# A nanobody against a Silvibacterium acyl carrier protein

This site on an acyl carrier protein from Silvibacterium sets greasy helical surfaces beside an acidic loop. A binder has to cover nonpolar side chains without leaving the neighboring carboxylates and backbone groups stripped of both water and hydrogen-bond partners. Every structure and outcome described here comes from computation rather than measurement.

Target sequence: MKDERNDTSEAEVMTYVKQQLGAVIGDPELLSTEITMDTTFNRDLELESIEFVALASRLRSKFGDRVNFVEFLATKNVDEVVSLTVGDVVRYVEICLRDEAMQEGAA

Starting nanobody: DVQLQESGGGSVQAGGSLTLSCTASGLIPFLITMGWYRQAPGKERELIATITLRGRADYKDSVQGRFIITRDNTGDNTKSTVTLQMNRLKPEDTAVYYCNTDNALLGQETWGQGTRVTVSS

In silico complex, binder last:
Amino acid sequence: MKDERNDTSEAEVMTYVKQQLGAVIGDPELLSTEITMDTTFNRDLELESIEFVALASRLRSKFGDRVNFVEFLATKNVDEVVSLTVGDVVRYVEICLRDEAMQEGAA
Amino acid sequence: DVQLQESGGGSVQAGGSLTLSCTASGLIPFLITMGWYRQAPGKERELIATITLRGRADYKDSVQGRFIITRDNTGDNTKSTVTLQMNRLKPEDTAVYYCNTDNALLGQETWGQGTRVTVSS
């Protein structure tokens, strides 16, 4: 079965992630800045740990309990975390949504 | 591994000033909160100031207006120097002061060895 919504799902997830980043940082300057799939949490956003935890909580609430950023980050070394992009998070959420759909479809 | 090195403690008369410094390395910037704690003799360790990667400071009421925390980041935010400038010191500020890093997501903390501050009447 072909997944007709791959591109649409990425755009929808990205849009939500951008909105939530604006909310958790609360920085008017950031809201006027273009956030892309290549934007880094460390260098570009300088995101604080409490802000990342808040983002993670909002994404789990919106997209389901399979979205688990502790598990996501546990597989990464320091260099991978330092270079983490918004796109990496979007793709992780997409993977979680695809896996959930496959389990429900099997029923 | 996160490594912390504290300095700047000592003895001072009431009304004086001291500057504490903490040099940190091995940080994962967006996953680590930094701050200063203190522990007075016979009391619990208490959080007195925090600072974000972008430099936003928050203070406990008892030190607000007297203490200034600042942070300077290097190495793509994997290294930091955090400074606590303590002004108008009171005998009640006598304590061991600890630099702390906390990874709120991974539940990991690193503590310095502490630097002693003594404020004489």

Numbering is sequential along each chain, with no antibody scheme. Mutations are always in the nanobody, and each variant is compared with the parent, the best design up to that point.

At the start, the nanobody's CDR1 places F30 among target F41, L47, F52, V81 and L84. CDR2 faces target E46 and E48, while L105 in CDR3 lies against target F52, V53, V70 and L73.

## The acidic loop and the CDR1 surface

What does T33I+L53N+L106T do to the starting design? It ranks higher and becomes the parent. Binder L53 rested on target E46 and hydrogen-bonded to E48 through its backbone, whereas N53 bonds to the backbone of target L47 and S49. I33 gives up the threonine's hydrogen bond to target S49, and T106 keeps the leucine's contact with target V70. An amide plausibly suits exposed backbone better than a leucine does, though no mutation here is tested alone.

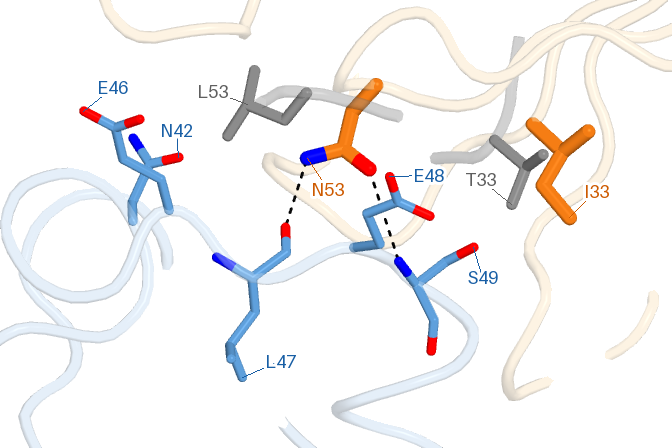
L53N and T33I near target E46, L47, E48 and S49, with old side chains gray, new ones orange and target residues blue. Only one of the repeated predictions is pictured each time, with dashes for its possible hydrogen bonds; the discussion ignores those that don't recur across predictions.

How does I28N fare by itself? It ranks far lower, and the parent stays. Binder I28 lay against target V81, and with asparagine there the complex cannot be modelled with confidence. Losing a nonpolar contact may matter in this background, but there is no reliable structure to check.

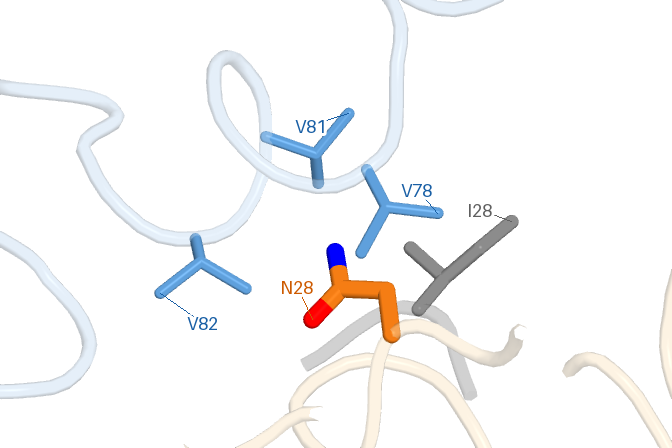
I28N beside target V78, V81 and V82.

What about I28N+P29Y+F30W? Predicted binding is weaker than the parent's, and the variant is dropped. N28 still meets target V81, but Y29 only grazes target N42 and V82, where the proline sat snugly. W30 keeps the phenylalanine's neighbors, yet trades its backbone hydrogen bond with target S49 for a bond to the backbone of L47. Binder D76 also loses its links to target N42 and R43, so the larger rings may be unsettling their surroundings.

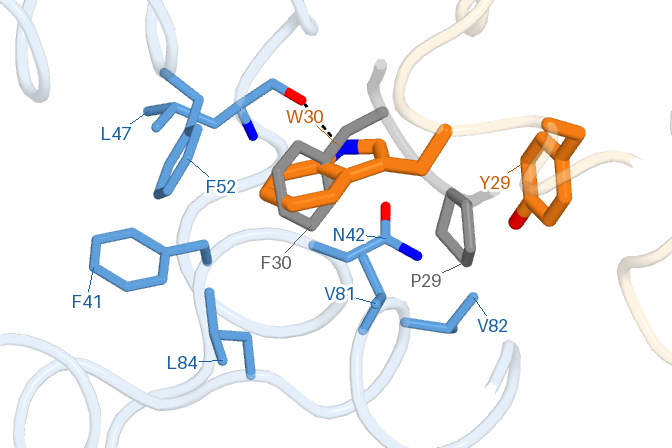
F30W and P29Y among target F41, N42, L47, F52, V81 and V82.

## Around the target's E48 and S49

How does I28N+T52N+A104V compare? It outperforms the parent in silico, and all three mutations are carried forward. Binder T52 hardly reached target E48, but N52 hydrogen-bonds to it. V104 settles against target S49 and V53, which the alanine only brushed, and N28 keeps contact with target V81. Both newly filled gaps look helpful, although the credit cannot be divided. Evidently the effect of asparagine at binder position 28 depends on its company.

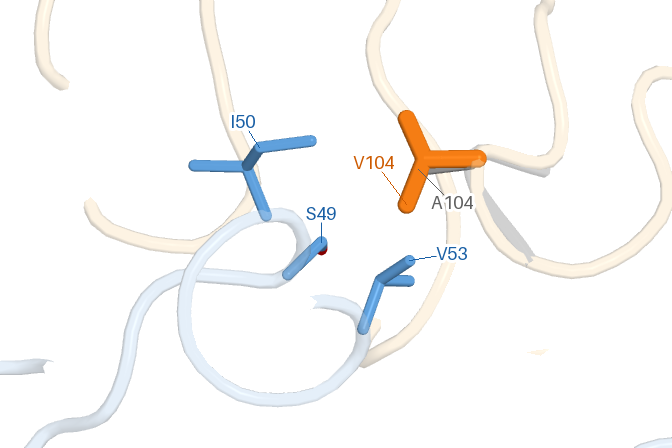
A104V next to target S49, I50 and V53.

What follows from N28M+L31S+T106F? The variant ranks far lower and is set aside. Binder L31 covered target L73 and V81, while the small, polar S31 merely skims the target's loop and S49. M28 and F106 make only glancing contacts. The nanobody sits differently, losing the hydrogen bonds from N52 to target E48 and from N53 to the target's L47 backbone.

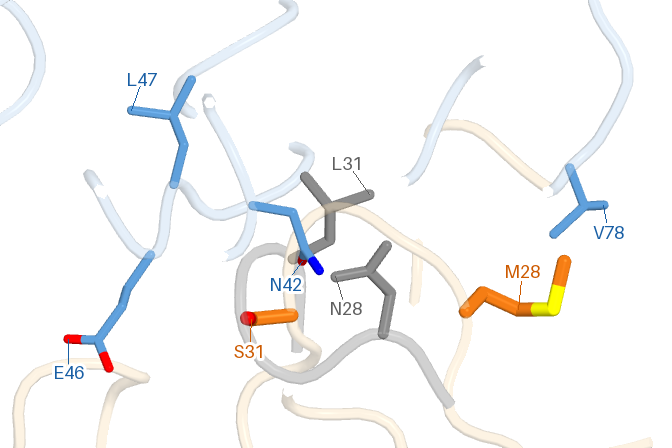
L31S and N28M near target N42, E46, L47 and V78, with the old binder laid onto the new pose.

Where does F30R+I32R+V104A land? It falls far below the parent, with no dependable binding mode. Binder F30 was nestled among target F41, N42, L47 and F52, a largely nonpolar setting that probably suits a charge poorly. V104A also shortens the side chain that met target S49 and V53, and R32 adds charge where the isoleucine scarcely reached S49.

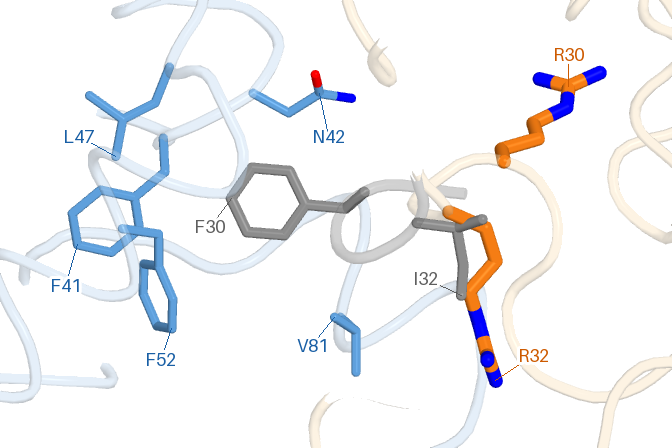
F30R and I32R laid onto the earlier design's pose, with target F41, N42, L47, F52 and V81.

And I32T+N53V+V104T? This variant is expected to be a much weaker binder, and its placement is uncertain. Valine lacks the amide with which binder N53 can bond to target L47 and S49, and T104 brings a hydroxyl to a spot facing target V53. Binder I32 had little contact to lose. The parent is kept.

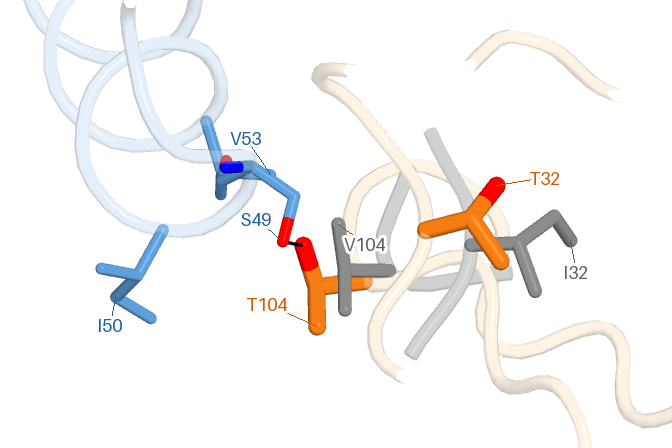
V104T and I32T with target S49, I50 and V53.

## The helical face and the loop's edge

What is the effect of F30I+L31F+L105W? It underperforms by a wide margin in silico and is discarded. Binder F31 adds target F52 to the leucine's contacts, and W105 spreads beyond target V53, V70 and L73 to F52, A56 and F69. I30 keeps its backbone bond to target S49 and meets V81, but loses the ring's contacts with F41, L47 and F52. Wider coverage elsewhere apparently does not make up for that, or the larger rings may themselves fit poorly.

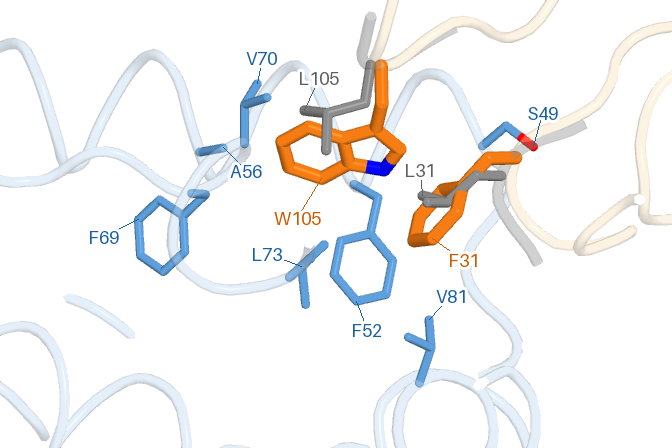
L105W and L31F against target F52, A56, F69, V70, L73 and V81.

How does P29T+I32L+R54K turn out? It ranks far below the parent, and no trustworthy complex emerges. Binder R54 hydrogen-bonded to both the side chain and backbone of target N42 while lying along E46, L47 and E48. Lysine keeps the charge but lacks arginine's flat, multi-donor head. Replacing binder P29, which touched target V82, may also loosen CDR1.

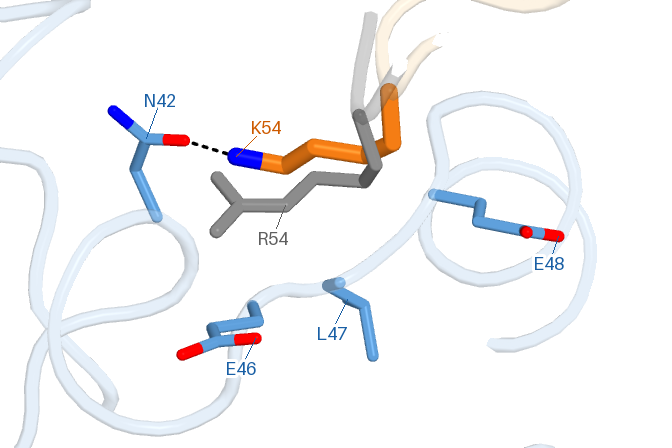
R54K beside target N42, E46, L47 and E48.

What happens with N28M+R54S+T106Y? Predicted binding is far weaker, again without a reliable placement, so the parent stands. Serine is probably too short to follow binder R54 along the target's loop to N42. The other mutations alter the contact of binder N28 with target V81 and add bulk near target V70, so the cause is not isolated.

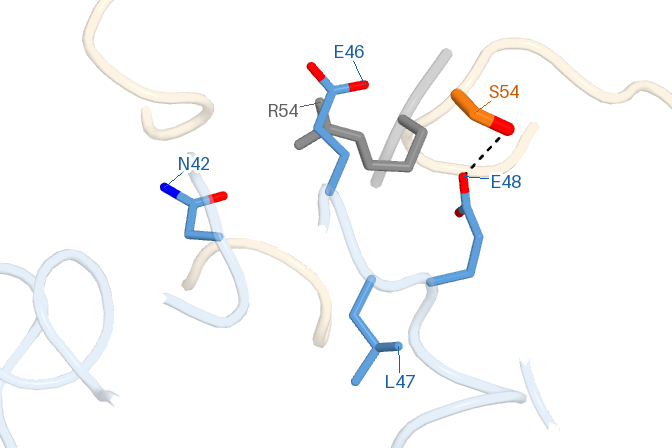
R54S with target N42, E46, L47 and E48.

What does F30L+R54Q+R56D yield? The variant ranks far lower and cannot be placed confidently. It removes the binder ring that met target F41, L47 and F52, and strips positive charge from the surface facing the acidic loop. Binder R56 formed a salt bridge with target E48, which an aspartate would be expected to repel.

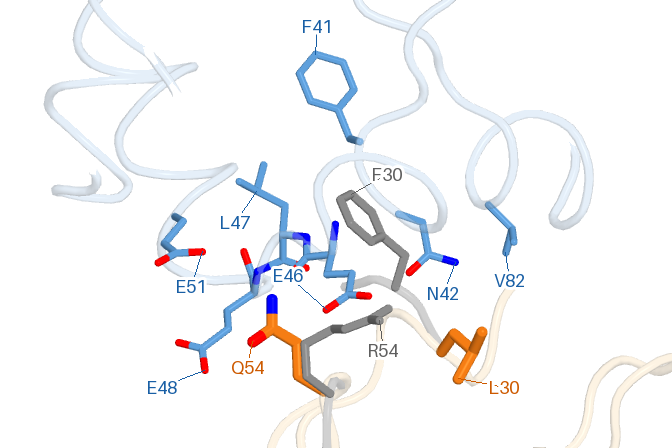
F30L and R54Q laid onto the earlier design's pose, with target F41, N42, E46, L47 and E48.

How does L31Y+V104S+L105P perform? It underperforms heavily in silico, leaving no credible model of the complex. In the parent, binder L31, V104 and L105 together cover target V53, V70, L73 and V81. Serine and proline offer less nonpolar reach, proline may reshape CDR3, and tyrosine brings a bulky polar-tipped ring to the same patch.

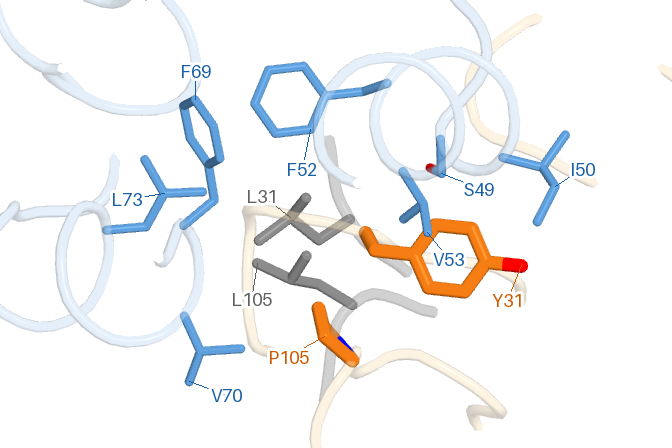
L31Y and L105P laid onto the earlier design's pose, with target F52, V53, F69, V70 and L73.

What comes of F30D+N52T+N53Y? A much weaker binder is expected, with no well-defined position on the target. D30 puts a carboxylate where the ring met target F41, L47 and F52, close to an already acidic loop. The binder also loses the asparagines that hydrogen-bonded to target L47, E48 and S49. None of these mutations is retained.

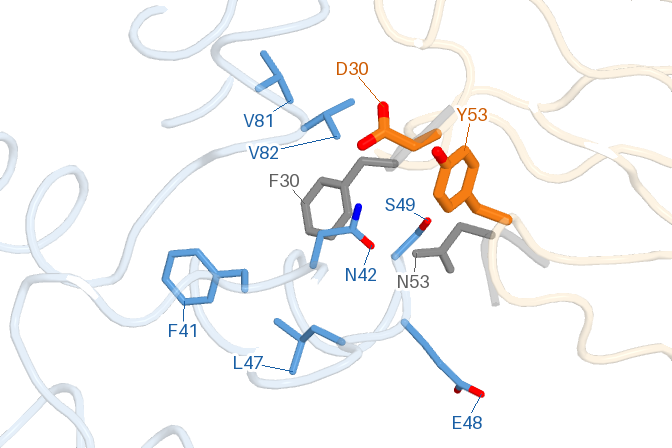
F30D and N53Y laid onto the earlier design's pose, with target F41, N42, L47, E48 and S49.

## The margins and core of the contact

What does I32T do alone? It ranks higher and gives the new parent. Both isoleucine and threonine make only marginal contact with target S49, so the contacts do not explain the gain. The result does suggest that I32T+N53V+V104T suffered from one or both of its other mutations.

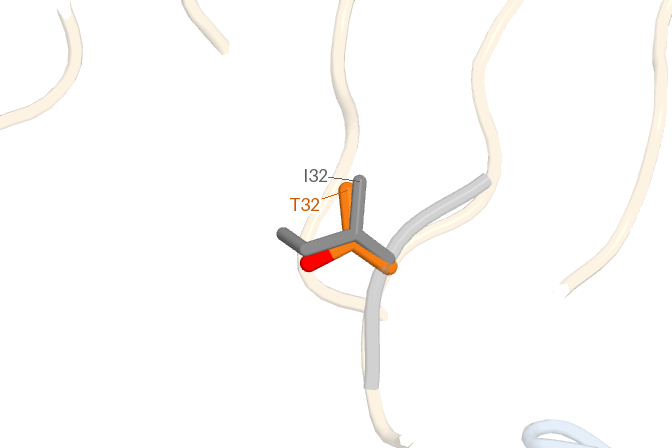
I32T, with no target residue close enough to be drawn.

How does L27F+L31M+V104M measure up? Predicted binding is much weaker and the binding mode unresolved, so it is dropped. Binder L31 touched target V81, V104 fitted against target S49 and V53, and L27 just reached target V78. All the replacements are nonpolar, which suggests that shape matters here as well as greasiness.

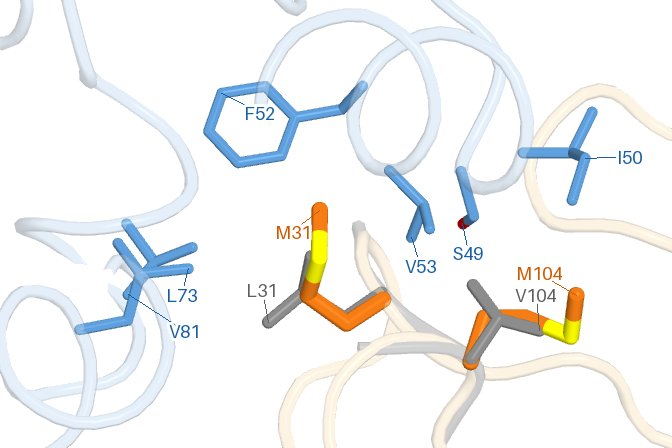
V104M and L31M near target S49, F52, V53, L73 and V81.

What is the result of R56H? It ranks about level with the parent, which keeps its arginine. The salt bridge to target E48 gives way to a faint touch from histidine, while binder P29 gains contact with target V78. That salt bridge seems dispensable, perhaps because water competes for it.

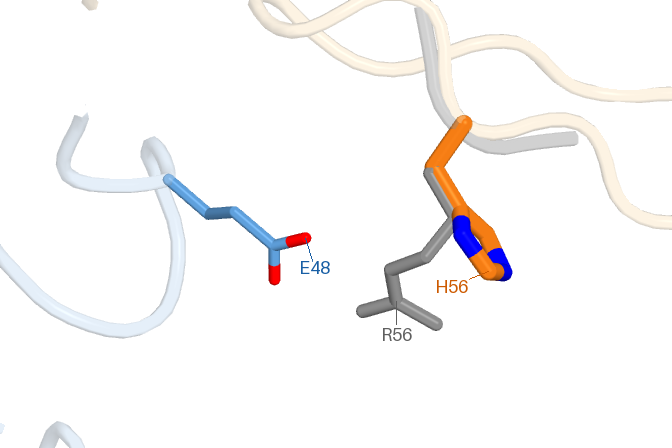
R56H next to target E48.

Where does N28I+N52T+N53F rank? It ranks far lower and is not adopted. The nanobody moves, so that F53 lies on target V81 and V82, away from the L47 and S49 groups that N53 bonded to. T52 still hydrogen-bonds to target E48, but I28 moves to target A74, and binder F30 loses target N42 and L47. The asparagine at binder position 53 may help fix the orientation of the whole interface.

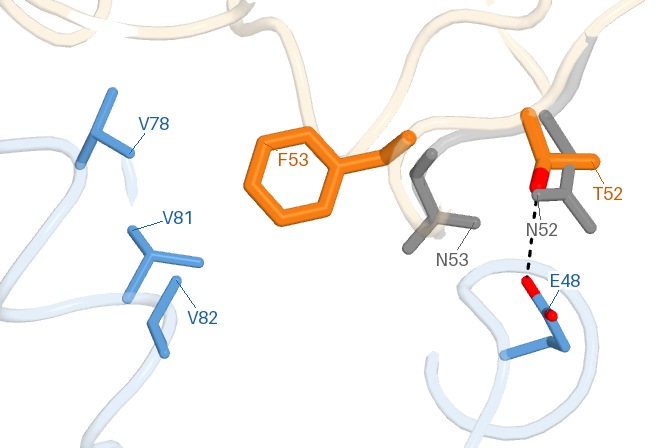
N53F and N52T with target E48, V78, V81 and V82, the old binder laid onto the new pose.

## What the target wants

The best design carries I28N+I32T+T33I+T52N+L53N+A104V+L106T. It ranks far higher than the starting nanobody, and its interface is modelled with confidence.

Final sequence: DVQLQESGGGSVQAGGSLTLSCTASGLNPFLTIMGWYRQAPGKERELIATINNRGRADYKDSVQGRFIITRDNTGDNTKSTVTLQMNRLKPEDTAVYYCNTDNVLTGQETWGQGTRVTVSS

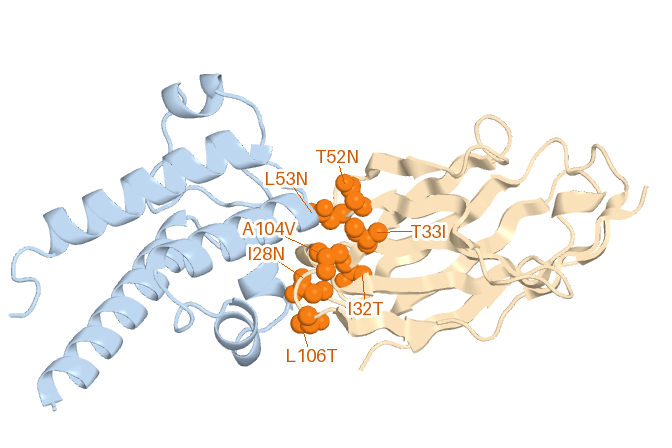
The final complex, with the target pale blue, the binder pale orange and side chains that differ from the start as orange spheres.

On the target's nonpolar surface, the predictions favor moderate, well-fitted side chains. Binder F30 sits against target N42, L47, F52 and V82, with its backbone bonded to S49. Binder L31 covers target V81, V104 meets S49 and V53, and L105 spans V53, F69, V70 and L73.

Along the acidic loop, they favor hydrogen-bond donors: binder N52 for target E48, N53 for L47 and S49, and R54 for N42. Charge alone seems less important, since binder position 56 accepts histidine. Threonine is preferred to isoleucine at binder position 32, for reasons the contacts do not reveal.

The predictions argue against charge at binder position 30, nonpolar or aromatic replacements for N53, shorter substitutes for R54, and added bulk or polarity at 31, 104 and 105. These warnings rest on combined mutations, and as I28N shows, a residue's effect can depend on what changes with it.